Target, a DUF397 domain-containing protein from Pseudonocardiaceae: MTATLGRAGWRISSYSSNGESCVDVDFTASGVEIRHSQHPHGPRIEFTADEWTAWLDEVGGGVVTNDNGAVTVRTYDGGWLVTAMRTSHELRYTIAEIDAFRRGVLDGEFSRENALAATP

Starting minibinder, 71 residues: SPLKDFFVEMLLEFYSDEEALEIVEEMLEYLQEYFEKNGDPKDENEFFRAAFFLYDVKEKLKEEIERRRQQ

Structure prediction before any mutation:
């Protein structure tokens, strides 16, 4: 099947309770982009493949080290403020949104291989 | 984890399925409100550890409820 022009399609964790509120992830030719699913026209943050792997390890571990190369994470209003190191774009997630994402990460839902296998 | 499994078993020992889930959700709400009002930024990883523990309990609780319904 022809890969759609550099994008696999936006997806969220299977653990998102209503499908509307979550870390939204898209696999691109150059790496990975994230946004907030409720703000499709809002900021996006880009990761290389290596940066994505490193960030997923942090997310899966539930501990912020900021050693992934792409983003810094700080607490904001009981959730995460995710800031792109290269652009300073910001994304804000509640703790519930981050937990849903974390669970998807722990189940392997956001590795490039698994994500592309699930794309119709 | 033995501790998460213990929490799940104890909740279902004393509460209905719906009550058990509601209690965990209330614990999460209380934890978040407590941190918002009283939290020290240096403790943010401890807050997330506690929150993720409760979310893990909630998920295990859902799984155990489903498992028991199929017995």
């Amino acid at each position: 099947m022809t890969a759609t022009l550099g994008r696999a399609g936006w997806r969220i964790s299977s653990y998102s309770s209503n499908g509307e509120s979550c870390v939204d992830v898209d696999f691109t030719a150059s790496g990975v982009e994230i946004r907030h699913s409720q703000h499709p026209h809002g900021p996006r943050i880009e990761f290389t493949a290596d940066e994505w792997t490193a960030w997923l390890d942090e997310v899966g571990g539930g501990v912020v080290t900021n050693d992934n190369g792409a983003v810094t994470v700080r607490t904001y209003d009981g959730g995460w403020l995710v800031t792109a190191m290269r652009t300073s774009h910001e994304l804000r997630y509640t703790i519930a949104e981050i937990d849903a994402f974390r669970r998807g990460v722990l189940d392997g839902e956001f590795s490039r291989e698994n994500a592309l296998a699930a794309t119709p | 984890s033995p501790l998460k499994d213990f929490f799940v078993e104890m909740l279902l020992e004393f509460y209905s399925d719906e009550e058990a889930l509601e209690i965990v959700e209330e614990m999460l709400e209380y934890l978040q409100e407590y941190f918002e009002k009283n939290g020290d930024p240096k403790d943010e990883n401890e807050f997330f550890r506690a929150a993720f523990f409760l979310y893990d309990v909630k998920e295990k609780l859902k799984e155990e409820i489903e498992r028991r319904r199929q017995q």

The target's site combines a helical face (I95, A96, I98, D99, R102, R103), strands (V73, R74, T75, W80) and loops (Y15, G62, V63, V64, D77, G78). The binder meets it with its second and third helices. All structures and binding changes here are computed, not measured. Mutations are always in the binder, and each variant is built from and compared with the reference, the best design so far.

## Variant 1

Binder E44 touches target T75 and hydrogen-bonds to its backbone, while F48 contacts T75, G79, W80 and I95. Would you expect E44I/F48L to destabilise the complex?

Result: No, it is predicted to be much more stable, and this becomes the reference. I44 lies against target V64, R74 and T75, and L48 keeps only W80. A nonpolar side chain probably suits the surface around V64, though either mutation could be responsible.

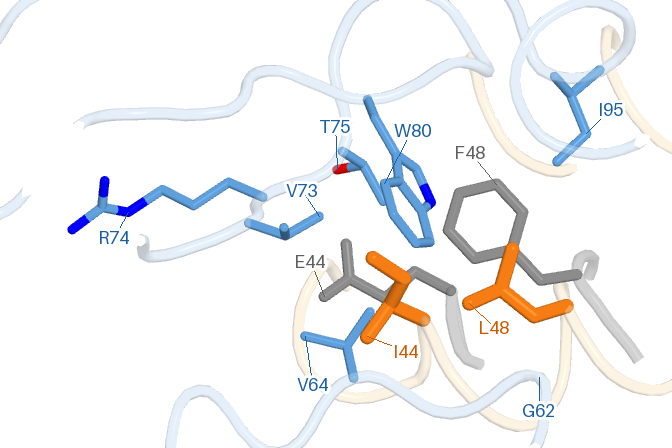
E44I/F48L near target V64, T75 and W80, with old side chains gray, new ones orange and target residues blue. These views use one predicted model apiece and draw its polar contacts as dashes; some don't hold up in repeat predictions, and the text doesn't count them.

## Variant 2

Binder E36 rests on target D77 and G78, hydrogen-bonding to the G78 backbone, and P41 grazes T75. Does E36D/P41I enhance binding?

Result: No, predicted binding falls. D36 loses the packing and hydrogen bond but stays near the like-charged D77, and I41 finds no steady partner. The shorter acid may keep the repulsion without the compensation.

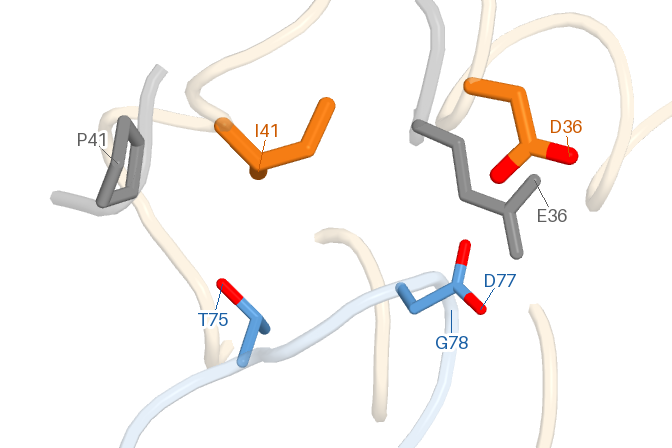
E36D/P41I with target T75, D77 and G78.

## Variant 3

Binder E59 lies against target Y15 and R103. Does E59D leave affinity intact?

Result: No, predicted affinity drops sharply. D59 forms a salt bridge with R103 but loses Y15, suggesting that reach matters more here than the charge pair.

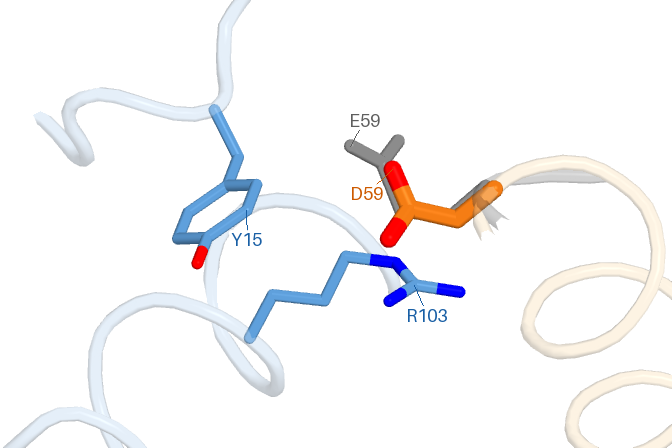
E59D with target Y15 and R103.

## Variant 4

Binder I44 contacts target V64, R74 and T75, and F47 brushes G78 and I95. Y55 covers I95, A96 and D99, and E59 meets Y15 and R103. Which binds more strongly, I44L/F47D/Y55N/E59D or the reference?

Result: The reference, by a wide predicted margin. The variant cannot be placed reliably on the target. E59D already hurts alone, and replacing aromatic rings with small polar groups may add to the damage.

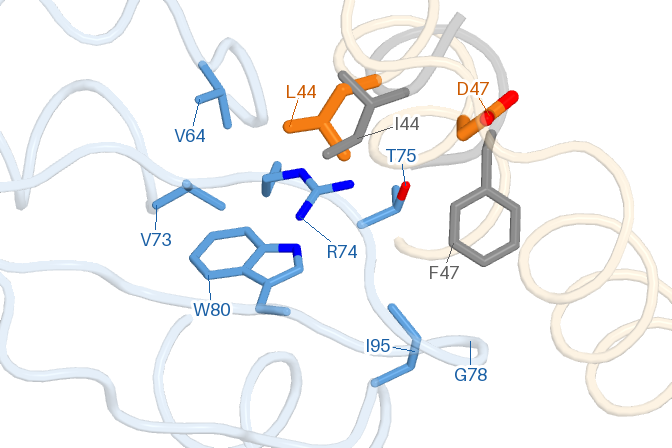
I44L and F47D near target V64, T75, G78 and I95.

## Variant 5

Binder E29, in the second helix, has no lasting contact with the target. Is E29N better, worse or equivalent?

Result: Equivalent in the prediction, so the reference stays. N29 also sits outside the interface, which probably explains the indifference.

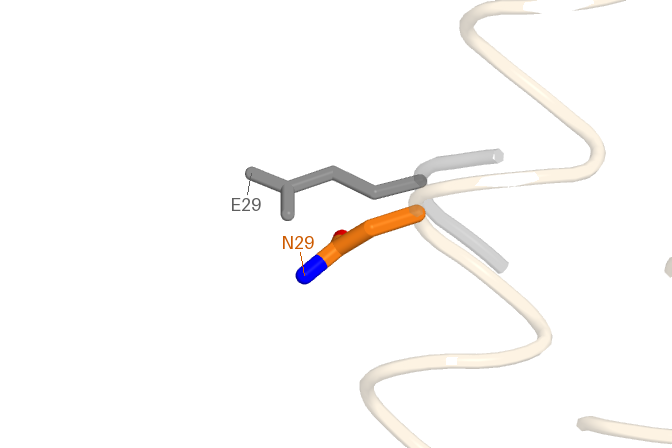
E29N, with no target residue close enough to draw.

## Variant 6

Binder E36 hydrogen-bonds to the target's G78 backbone and lies against the acidic D77. Does E36I bind less well than the reference?

Result: No, it is predicted to bind better and becomes the reference. I36 still covers D77 and G78. Removing the like charge apparently outweighs losing the hydrogen bond.

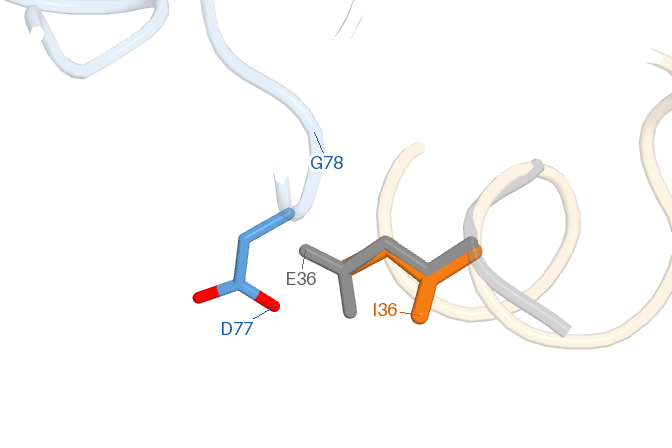
E36I with target D77 and G78.

## Variant 7

Binder P41 now rests on target T75, and F52 sits among G62, I95, D99 and R102. Would you expect P41A/F52Y to destabilise the complex?

Result: Yes, severely in the prediction, and no dependable binding arrangement emerges. Tyrosine's hydroxyl may be hard to accommodate in the enclosed space at 52, but P41A could also contribute.

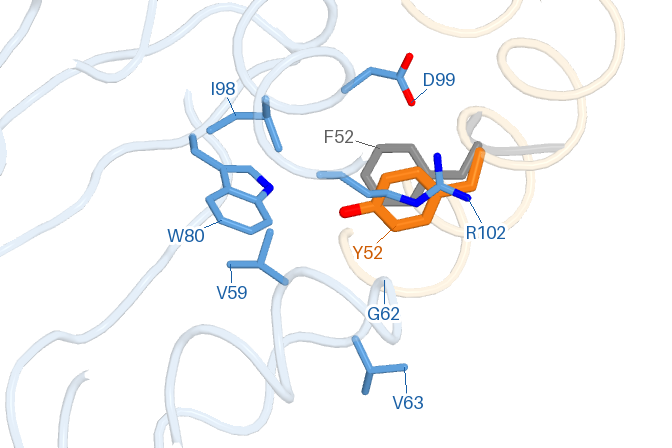
F52Y laid onto the earlier design's pose, near target G62, I98, D99 and R102.

## Variant 8

Binder F47 only skims target G78 and I95. Does F47Y enhance binding?

Result: No, computed binding is far weaker. Y47 settles against I95, while binder Y55 loses I95 and A96. The new ring position may disturb that neighbouring packing.

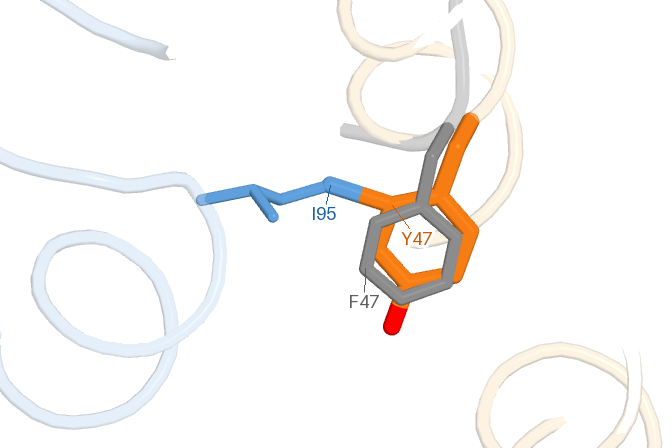
F47Y beside target I95, with the old binder laid onto the new pose.

## Variant 9

Binder I44 touches target V64, R74 and T75, and L48 touches W80. Y55 covers I95, A96 and D99, and E59 meets R103. Does I44V/L48Q/Y55F/E59R leave affinity intact?

Result: No, predicted affinity drops. V44 adds W80, Q48 hydrogen-bonds to W80 and the G62 backbone, and F55 keeps the packing. R59 reaches Y15 but brings positive charge near target R102 and R103, and binder D56 loses its salt bridge to R103. Repulsion is a plausible cause, though it is not isolated.

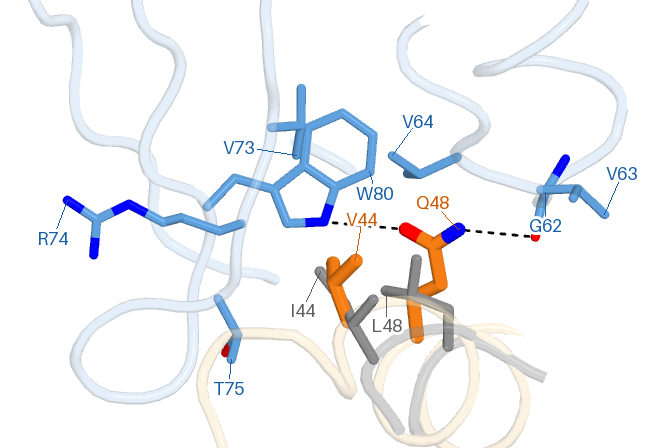
I44V and L48Q near target G62, V64, T75 and W80.

## Variant 10

Binder E33 has no steady partner, P41 rests on target T75, and F47 skims G78 and I95. Y55 covers I95, A96 and D99 and has a backbone hydrogen bond with R103. Which binds more strongly, E33D/P41E/F47Y/Y55F or the reference?

Result: The variant is predicted to be stronger, and all four mutations carry forward. D33 stays clear of the target. E41 lies against R74 and hydrogen-bonds to T75, including its backbone. Y47 now hydrogen-bonds to the G78 backbone, and F55 retains the packing without the R103 bond. No single mutation can take credit, but the effect of F47Y seems to depend on its neighbours.

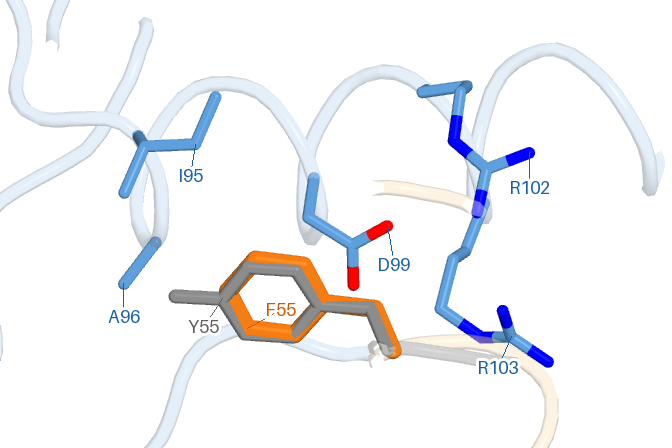
Y55F with target I95, A96, D99, R102 and R103.

## Variant 11

Binder F35 leans on target T75. Is F35V better, worse or equivalent?

Result: A worse binder, as modelled. V35 makes no steady contact, and binder E41 loses its hold on R74 and T75. The large ring may support that neighbouring polar attachment.

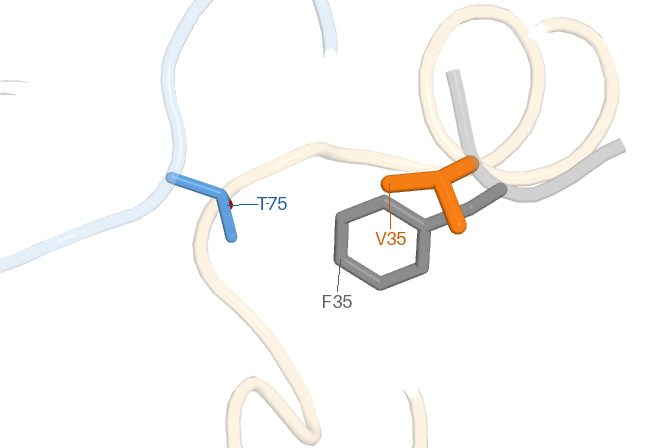
F35V with target T75.

## Variant 12

In the current reference, binder E59 again spans target Y15 and R103. Does E59D bind less well?

Result: Yes, predicted binding is weaker. D59 once more trades Y15 for a salt bridge with R103, reinforcing the inference that aspartate is too short.

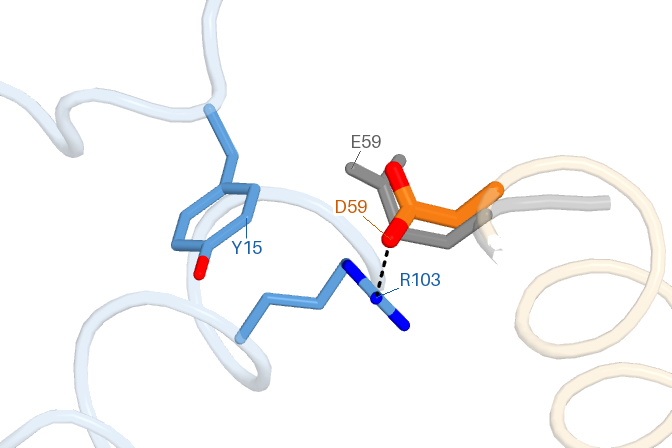
E59D beside target Y15 and R103.

## Variant 13

Binder F55 covers target I95, A96 and D99. Would you expect F55L to destabilise the complex?

Result: Yes, it is likely destabilised. L55 keeps D99 and gains a backbone hydrogen bond with R103, but loses I95 and A96, while binder E59 slips off Y15. Leucine probably lacks the breadth to cover this helical face.

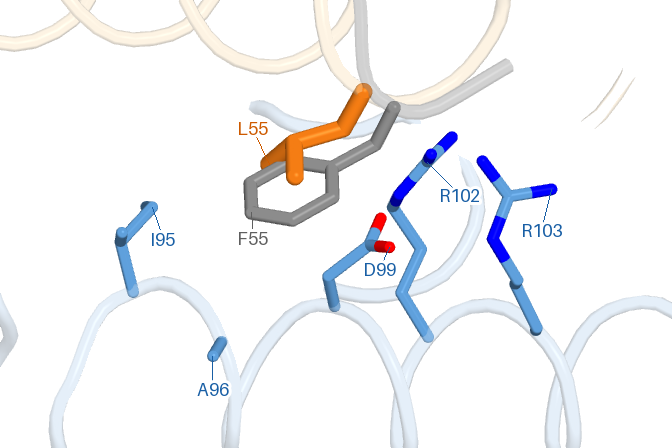
F55L with target I95, A96, D99 and R103.

## Variant 14

Binder I36 touches target D77 and G78, and L48 touches W80. F52 nestles among G62, I95, I98, D99 and R102, and E59 meets Y15 and R103. Does I36V/L48F/F52Y/E59I enhance binding?

Result: No, predicted binding falls steeply. F48 adds I95, but V36 loses G78, Y52 loses I95 and I98, and I59 hardly reaches R103. Both variants containing F52Y fare badly, which casts suspicion on it without isolating it.

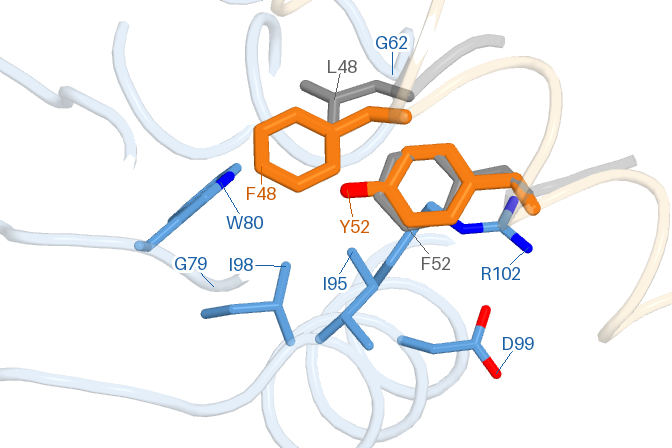
F52Y and L48F near target G62, W80, I95, I98 and R102.

## Variant 15

Binder E41 touches target R74 and hydrogen-bonds to T75, while I44 contacts V64 and T75. Does E41P/I44F leave affinity intact?

Result: Yes, predicted affinity is about the same, and the reference stays. P41 only grazes T75, but F44 spreads across V64, V73, R74, T75 and W80. Broader packing may offset the lost hydrogen bonds.

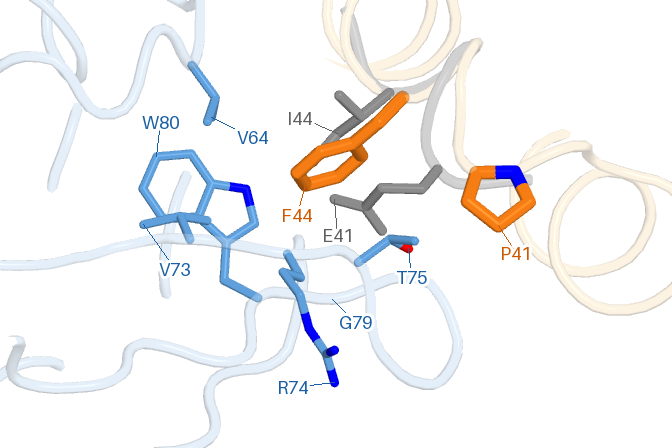
E41P/I44F near target V64, V73, R74, T75 and W80.

## Variant 16

The ring of binder F35 rests on target T75. Which binds more strongly, F35I or the reference?

Result: The reference, by a large computed margin. I35 touches G78 instead, and binder E41 again loses R74 and T75. Neither branched side chain tried here seems able to replace the ring.

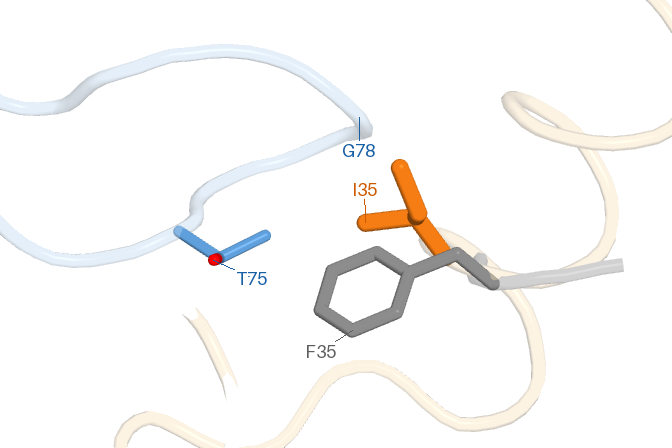
F35I with target T75 and G78.

## Variant 17

Binder F52 sits between target G62 and the helical face, while D56 forms salt bridges with R102 and R103 near the acidic D99. Is F52R/D56N better, worse or equivalent?

Result: Far worse in the prediction, with no reliable docking position. The pair puts a positive charge into a partly nonpolar pocket beside R102 and removes the acid that pairs with the arginines. Either could be costly.

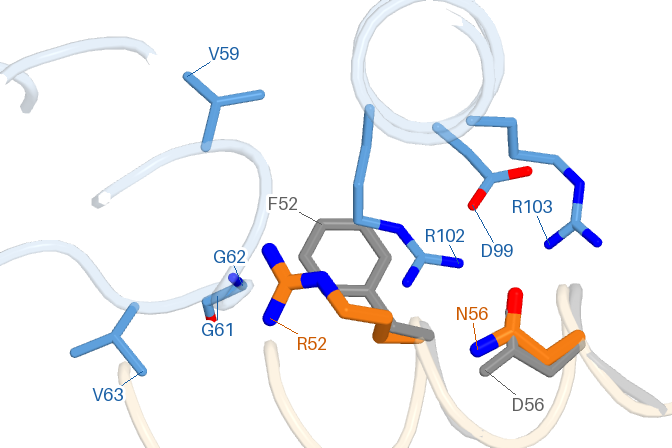
F52R/D56N laid onto the earlier design's pose, near target G62, D99, R102 and R103.

## Variant 18

Binder E41 holds target R74 and T75, I44 touches V64 and T75, L48 meets W80, and D56 pairs with R102 and R103. Does E41D/I44M/L48I/D56T bind less well?

Result: Yes, it is predicted to bind much less well, and its placement is uncertain. Losing the charge at 56 is a possible cause, but the four mutations cannot be separated.

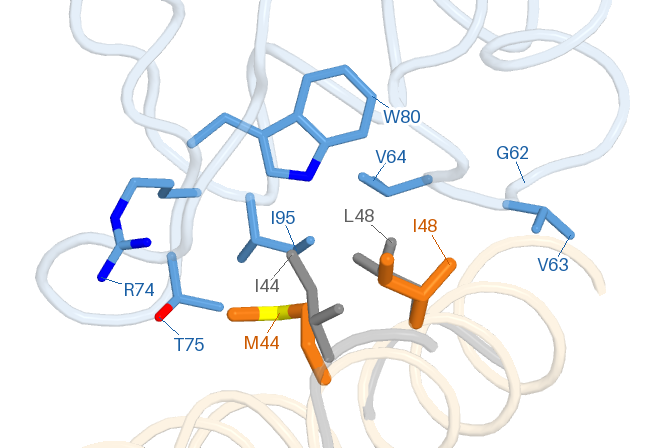
I44M and L48I laid onto the earlier design's pose, near target V64, T75, W80 and I95.

## What the target wants

The best design is variant 10, which carries E33D/E36I/P41E/E44I/F47Y/F48L/Y55F and is predicted to bind far better than the start, with a confidently modelled interface.

Final sequence: SPLKDFFVEMLLEFYSDEEALEIVEEMLEYLQDYFIKNGDEKDINEYLRAAFFLFDVKEKLKEEIERRRQQ

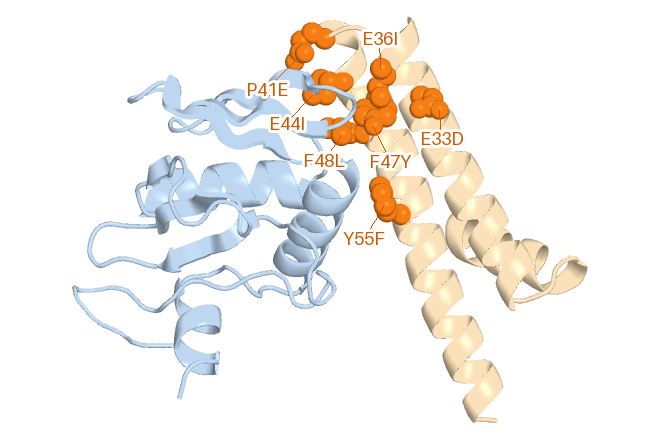
The final complex, with the target pale blue, the binder pale orange and side chains that differ from the start as orange spheres.

Along the target's strands and loops, the predictions favor binder F35 against T75, an uncharged isoleucine at 36 beside D77, and nonpolar residues at 44 and 48 over V64 and W80. Binder N45 holds the V64 backbone throughout the gain from start to finish, though it is never varied. E41 supplies hydrogen bonds to T75, but proline does about as well when paired with F44. Y47 is favored only in combination with other mutations.

On the target's helical face, the predictions favor phenylalanine at binder 52, a broad aromatic ring at 55, an acid at 56 facing R102 and R103, and a glutamate at 59 long enough to reach Y15. The evidence for 52 and 56 comes only from combined mutations. The predictions disfavor smaller aliphatic residues at 35 and 55, aspartate at 59 and, probably, like charges beside the target's D77 or its arginines.